# Fitting a minibinder to the loops of YjhB

A protein surface made largely of loops poses a chemical problem. Its exposed backbone and charged side chains are already well served by water, so a binder must replace the hydrogen bonds it displaces while finding nonpolar surface to bury. Here that surface belonged to YjhB, a NUDIX-family ADP-ribose pyrophosphatase from Brevibacillus, and the binder was a helical protein of 67 residues. Nothing was measured: every structure and outcome below was predicted by a model.

Target sequence: MDLVFRTHEGVFNYRVAAVWIRSGRVLLHRLHSEQTWSLPGGRVAMGEDSRQSLSRELLEELGIKVKVGDLLWSVENFFTYAEQPYHEFGLYYLIDSEDTQIPDTDAAFYGAEGPRLIFQWTPLSQLPQTSLYPAFLRTALTDLPAHPRHLVVREP

Starting binder: QILQPSREELLPTIEARIQSLQEGIGEGGDFDAEAVRRAAELATRDELQEIWQALIKRLVEEMKAAQ

Backbone model:
């Protein structure tokens, strides 16, 4: 069961996200039906710790095994999505994988679940012009913290 | 425009997931890796996609059982 609470005042959810940087590019994803990008990941499930949830989400979405490394950020994120206010708690992990079966290409590609999600290796230099959320990532991904940092982010 | 994996790309991906399941379950478990390999050799691209998703689903089940 995903850790999400829906009320008439808004939605709370608990999310994990993967920072995967290779050759000056970061892996981003978006829903096929949407135009905004985010880091790969998903909701934490009841009974899983956040590292377990992130490993499971990447196996489901990309069909790959990953190593979940250092925690980079914990984020309280306040935004509007689908006309509802969201209050999101997010944990952002550095990841790596020895799995060679992920596409290494500039073209966008589908994941293991078919056309629901679109993935792309996006150059870090392009992030200021990329519709990536939360927006702090557009600069922060080029300067990863040496210690975990807690952030409060409010999207306009 | 958006890439999906070809049959030639799916075959090694499926083999990697078969090996992942064998490592987790063990040789005496209820997973018949050779039957999956034979099915994959005869499969179309779309059938390979289904095999891949089934292997992923089984891997997720094994991860949850190990928790």
């Amino acid at each position: 069961m995903d850790l999400v609470f829906r009320t008439h005042e808004g939605v709370f959810n608990y999310r994990v996200a993967a920072v995967w940087i290779r050759s000056g590019r970061v892996l981003l994803h978006r829903l096929h039906s949407e135009q905004t990008w985010s880091l790969p990941g998903g909701r934490v499930a009841m009974g899983e710790d956040s590292r377990q949830s992130l490993s499971r989400e990447l196996l489901e979405e990309l069909g790959i095994k990953v190593k979940v490394g250092d925690l980079l950020w914990s984020v309280e994120n306040f935004f509007t999505y689908a006309e509802q206010p969201y209050h999101e708690f997010g944990l952002y992990y550095l990841i790596d994988s020895e799995d060679t079966q992920i596409p290494d290409t500039d073209a966008a590609f589908y994941g293991a679940e078919g056309p629901r999600l679109i993935f792309q290796w996006t150059p870090l230099s392009q992030l200021p012009q990329t519709s990536l959320y939360p927006a702090f990532l557009r600069t922060a991904l080029t300067d990863l913290p040496a210690h975990p940092r807690h952030l409060v982010v409010r999207e306009p | 425009q958006i890439l999906q994996p070809s049959r030639e790309e799916l075959l090694p991906t499926i083999e990697a997931r078969i090996q992942s399941l064998q490592e987790g379950i063990g040789e005496g478990g209820d997973f018949d890796a050779e039957a999956v390999r034979r099915a994959a050799e005869l499969a179309t691209r779309d059938e390979l996609q289904e095999i891949w998703q089934a292997l992923i689903k089984r891997l997720v089940e094994e991860m949850k059982a190990a928790q």

Each step mutated the baseline, meaning the best design so far. Mutations always refer to the binder, and target residues are identified as such.

## The N-terminal loop and first helix

Step 1 was P5W+G29E+V60L. Loop residues P5 and G29 had no stable target contact, while V60, in the third helix, touched target R56, L59 and E60. The prediction flagged an affinity gain, and this became the baseline. W5 lay against target I102 and P103 and hydrogen-bonded to the backbone of target Y110. L60 kept target L59 and E60, and E29 touched nothing. Tryptophan's broad ring and hydrogen-bond donor plausibly suited this loop, though its share of the gain was not isolated.

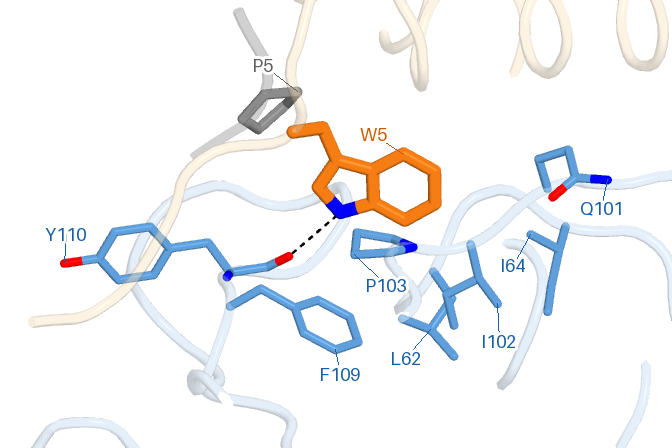
P5W near target I102, P103 and Y110, with the old side chain gray, the new one orange and target residues blue. Throughout, dashed lines are the polar contacts of just the one model drawn; the text counts only contacts that most of the models share.

Step 2 was A16F+E23Y, both in the first helix. A16 grazed target D99, and E23 formed a salt bridge with target K65. The pair amounted to a large downgrade in predicted binding and was dropped. Neither aromatic ring found a lasting partner, so the binder had apparently given up a charge pair for nothing.

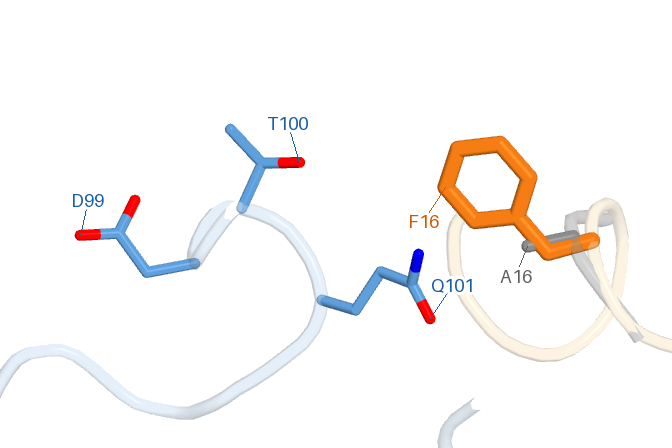
A16F beside target D99, T100 and Q101.

Step 3 was L3M+E9Y. L3 touched target A107 and made backbone hydrogen bonds with target A108 and Y110, while E9 rested on target P103. The variant ranked about level with the baseline for predicted binding and was not kept. M3 preserved the backbone bonds and reached target P103, T105 and F109, and Y9 added target I102. Binder R17 lost its salt bridge to target D99, perhaps offsetting the extra packing.

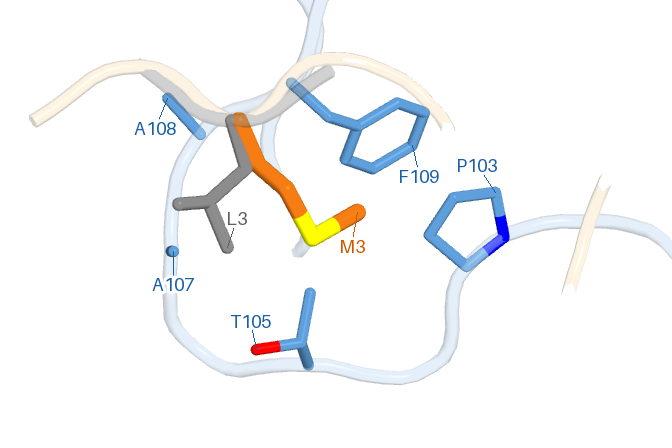
L3M among target P103, T105, A107, A108 and F109.

## The third helix

Step 4 was E9Q+Q49F. E9 sat against target P103, and Q49 only skimmed target G111, A112 and G114. The modelled interface came out more stable, and both mutations joined the baseline. Q9 stayed on target P103, while F49 settled onto target A112 and G114. Such small residues leave flat backbone that a ring can cover, a likely benefit, although removing the charge at position 9 may also have helped.

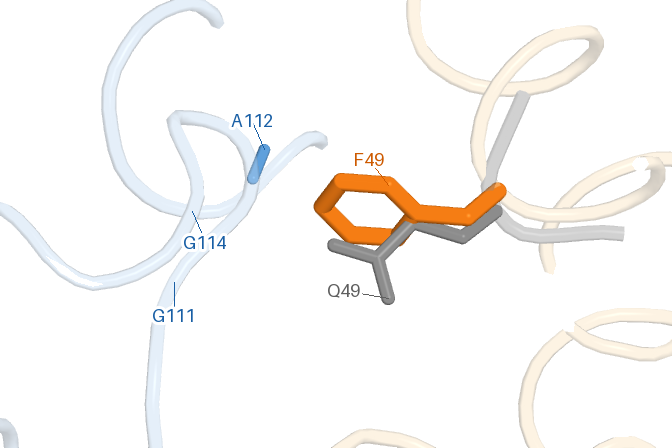
Q49F beside target G111, A112 and G114.

Step 5 was I56P+L60A. I56 contacted target L59 and G63, and L60 contacted target L59 and E60. With these mutations, predicted binding fell sharply, and the baseline stood. The model could not place the binder reliably, so no new contacts could be read. Proline disrupts helical hydrogen bonding and alanine removes nonpolar bulk, and either could have been responsible.

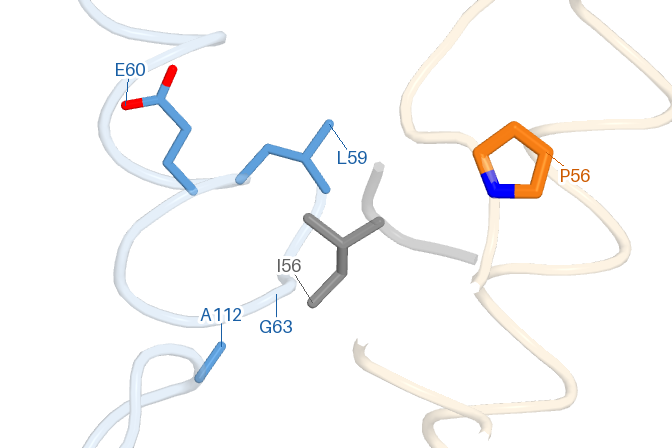
I56P, overlaid on the earlier design's pose, near target L59, E60, G63 and A112.

## Around target D99 and Q101

Step 6 was R17Q+Q67R. R17 formed a salt bridge with target D99, touched target I64 and hydrogen-bonded to the backbone of target G63. Q67, at the C-terminus, brushed target E48. Predicted recognition of the target deteriorated, and the pair was set aside. Q17 kept only the backbone bond, while R67 paired with target E48. A salt bridge at a mobile chain end probably could not replace arginine's combined charge and packing at position 17.

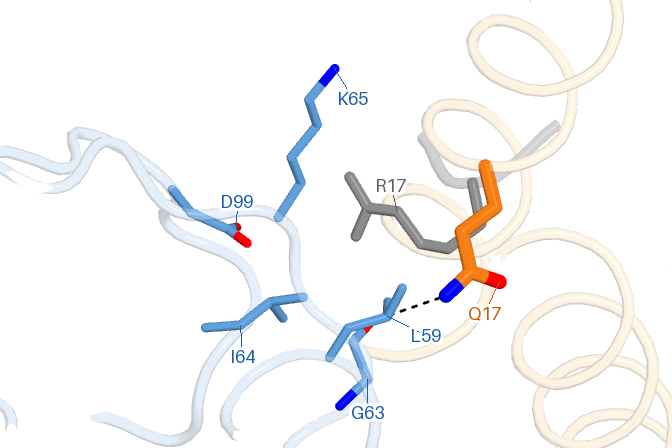
R17Q among target L59, G63, I64, K65 and D99.

Step 7 was P12A+T13I. P12 lightly touched target Q101, and T13 lightly touched target G63 and Q101. A gain in affinity was predicted, and the baseline took both mutations. A12 sat against target Q101, and I13 against target D99. Replacing proline may have steadied the first helix, while isoleucine offered more nonpolar surface than threonine.

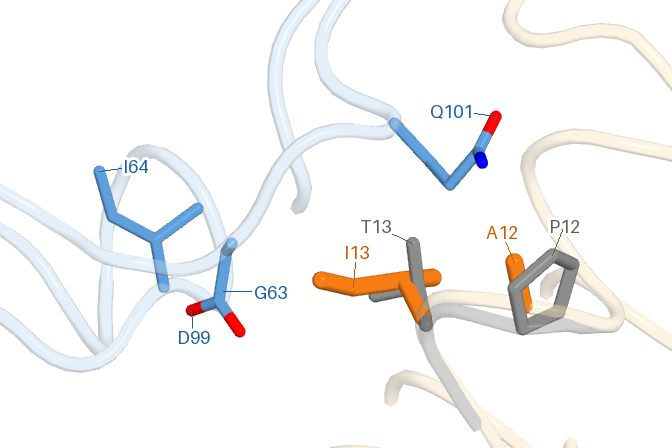
P12A+T13I near target G63, I64, D99 and Q101.

Step 8 was Q9Y+W52L. Q9 touched target P103 and by now hydrogen-bonded to the backbone of target Q101. W52 lay across target L62, G63 and A112. This was a major downgrade to modelled binding and was discarded. Y9 kept the hydrogen bond and widened its packing, but L52 had no lasting contact. Since tyrosine at position 9 had appeared in step 3 without a net penalty, the loss of the tryptophan bridging two target segments was the likelier cause.

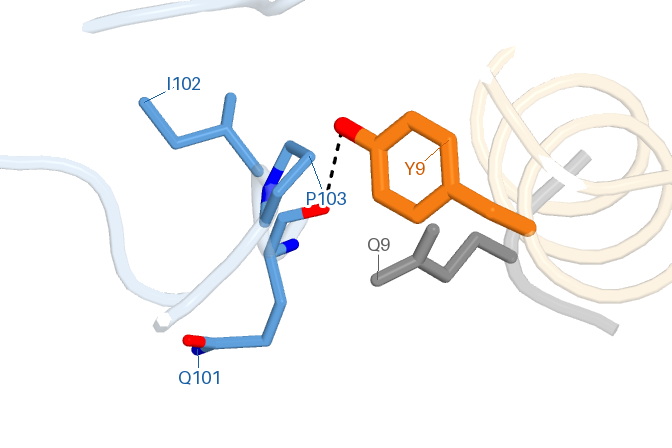
Q9Y beside target Q101, I102 and P103.

## Along the target loop from A107 to G114

Step 9 was I2T+F49L. I2 nestled against target A108, F109, Y110 and I118, and F49 covered target A112 and G114. The variant ranked below the baseline for predicted binding and was not retained. T2 kept the same neighbors, while L49 only grazed target A112. A smaller, more polar residue in a hydrophobic patch and the loss of a flat ring could each have contributed.

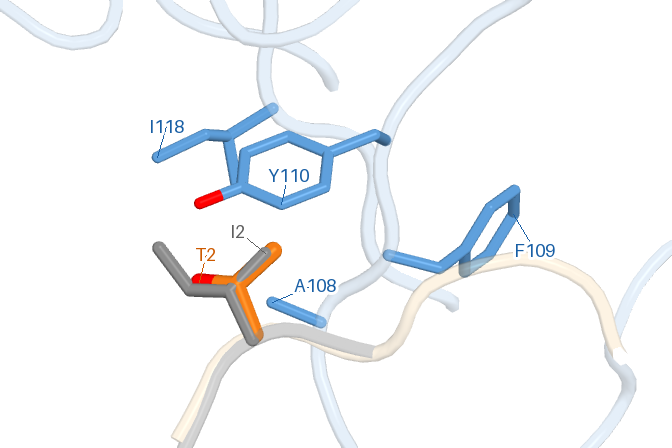
I2T against target A108, F109, Y110 and I118.

Step 10 was L3A+R17Q+M63F. L3 touched target A107 and F109 alongside its backbone bonds, R17 engaged target G63, I64 and D99, and M63 leaned on target R56. The computed interface was much less stable, leaving the baseline unchanged. A3 kept the backbone bonds but lost target A107, Q17 again lost target I64 and D99, and F63 added target Q52. Binder W5, I13 and F49 also shed contacts, suggesting a general loosening.

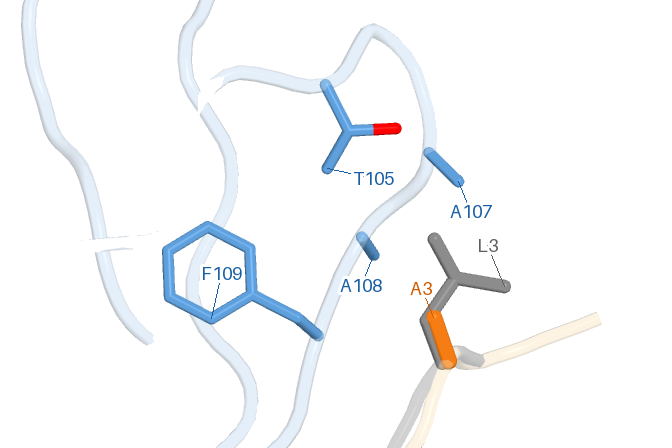
L3A near target T105, A107, A108 and F109.

## The target helix and the loop at K65

Step 11 was I13V+S20A+L60V. I13 touched target D99, S20 skimmed target K65, and L60 met target L59 and E60. Expected binding dropped steeply, and the set was rejected. V13 moved to target Q101, A20 lost contact, and V60 traded target E60 for R56. All three side chains had shrunk, which may have loosened the fit, but the modest contact changes did not explain so large a drop.

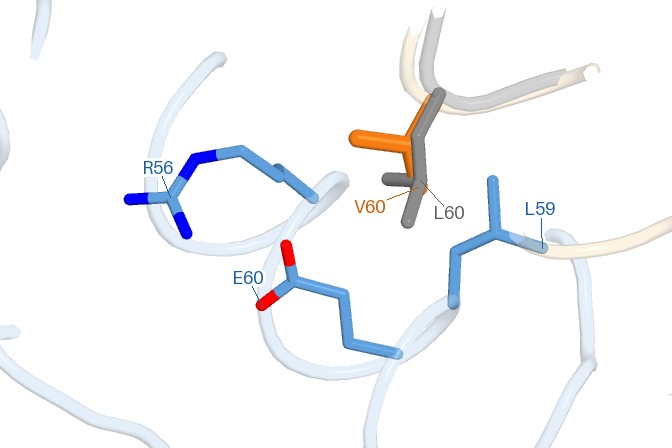
L60V facing target R56, L59 and E60.

Step 12 was R17F+S20D+F49N. R17 held target G63, I64 and D99, S20 lay at the edge of target K65, and F49 covered target A112 and G114. Modelled recognition worsened, so the baseline stayed. F17 touched target L59 and I64 but lost arginine's polar bonds, D20 formed a salt bridge with target K65, and N49 lost contact. The new charge pair apparently could not repay the losses.

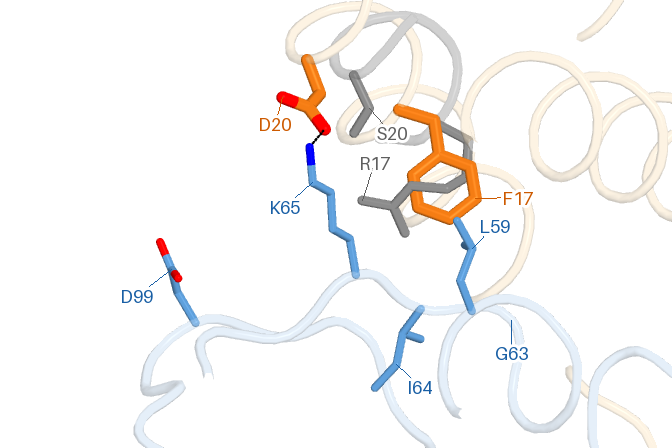
R17F+S20D near target L59, G63, I64, K65 and D99.

## The binder's two ends

Step 13 was I2Q+M63Y. I2 occupied the patch formed by target A108, F109, Y110 and I118, and M63 touched target R56. The prediction flagged a large affinity loss, and neither mutation was kept. Q2 left the patch, binder L3 lost its backbone bond to target A108, and Y63 shifted to target L59. Isoleucine had probably helped pin the N-terminal backbone in place.

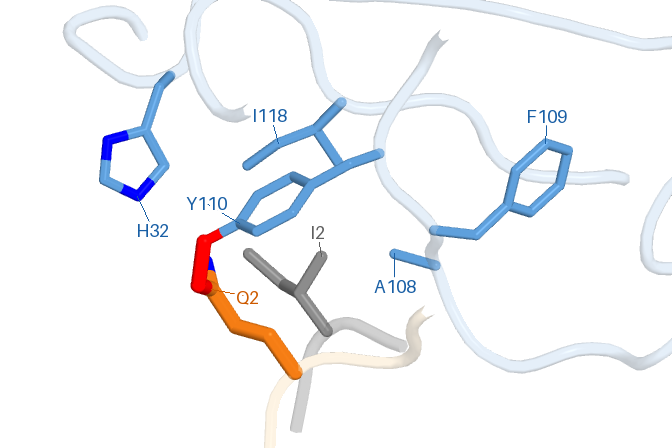
I2Q near target H32, A108, F109, Y110 and I118.

Step 14 was W5I+R17M. W5 touched target Q101, I102 and P103 and hydrogen-bonded to target Y110, while R17 engaged target G63, I64 and D99. The result was a severe downgrade in predicted binding, and it was dropped. I5 retained only target P103, and M17 merely brushed target L59 and G63. Both sites seemed to need packing combined with a side-chain hydrogen-bond donor, which neither replacement had.

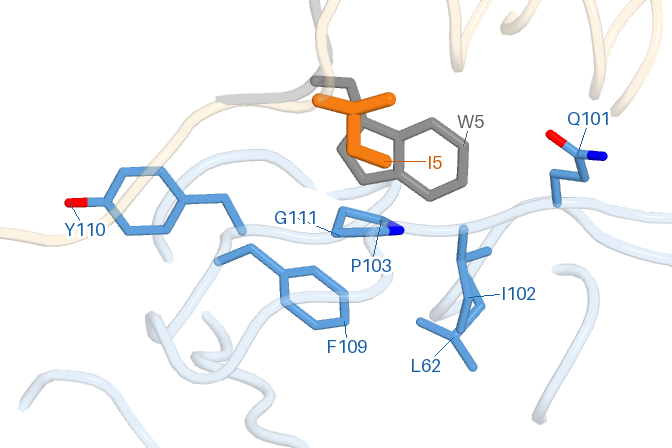
W5I among target Q101, I102, P103 and Y110.

Step 15 was L60K+M63E. L60 contacted target L59 and E60, and M63 contacted target R56. The variant ranked far below the baseline for computed binding and was discarded. K60 kept leucine's neighbors and formed a salt bridge with target E60, while E63 left target R56 to pair with target K65. Stripping water from the new charges may have cost more than these bridges returned.

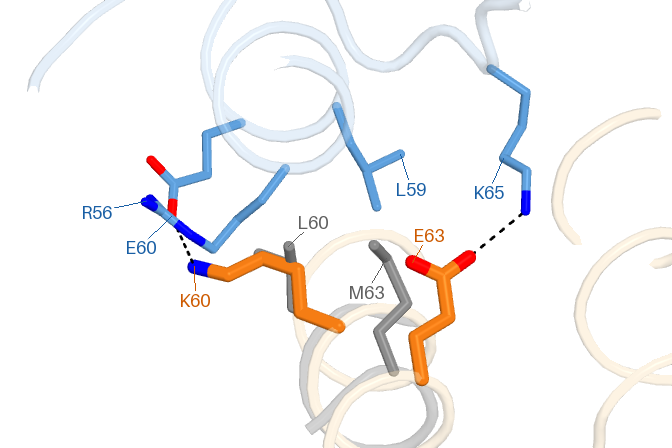
L60K+M63E near target R56, L59, E60 and K65.

Step 16 was Q9N+F49L. Q9 bonded to the backbone of target Q101 and touched target P103, while F49 lay on target A112 and G114. The predicted interface was less stable, and the baseline held. N9, shorter by a methylene, only grazed target Q101, and L49 again scarcely reached target A112. Lost reach plausibly mattered at both sites.

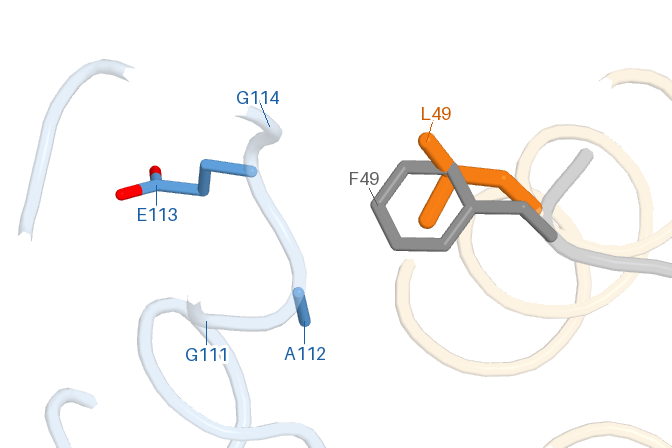
F49L beside target G111, A112, E113 and G114.

## What this target wants

The best design was the baseline from step 7, carrying P5W+E9Q+P12A+T13I+G29E+Q49F+V60L. Its predicted binding was far better than that of the start, and its interface was modelled with confidence.

Final binder: QILQWSREQLLAIIEARIQSLQEGIGEGEDFDAEAVRRAAELATRDELFEIWQALIKRLLEEMKAAQ

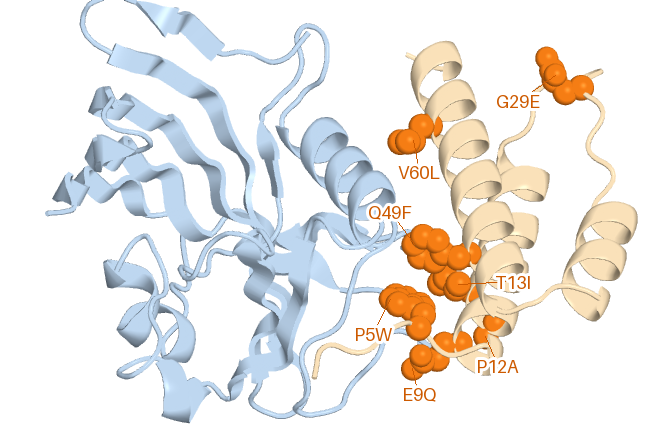
The final complex, with the target pale blue, the binder pale orange and side chains that differ from the start as orange spheres.

Because mutations always came in groups, each position's role remains an inference. At the binder's N-terminus, the predictions favored hydrophobic I2 against target F109, Y110 and I118, leucine or perhaps methionine at position 3 with its backbone bonds intact, and W5 for both packing and hydrogen bonding. In the first helix they favored Q9 reaching the target backbone, A12 and I13 near target Q101 and D99, and the charges of R17 and E23 opposite target D99 and K65. In the third helix they favored aromatic F49 and W52 over the target's small glycine and alanine residues, with nonpolar I56, L60 and M63 along the target helix.

The predictions argued against shrinking these anchors, putting proline in the contacting helices, and trading nonpolar packing or established charge pairs for new salt bridges.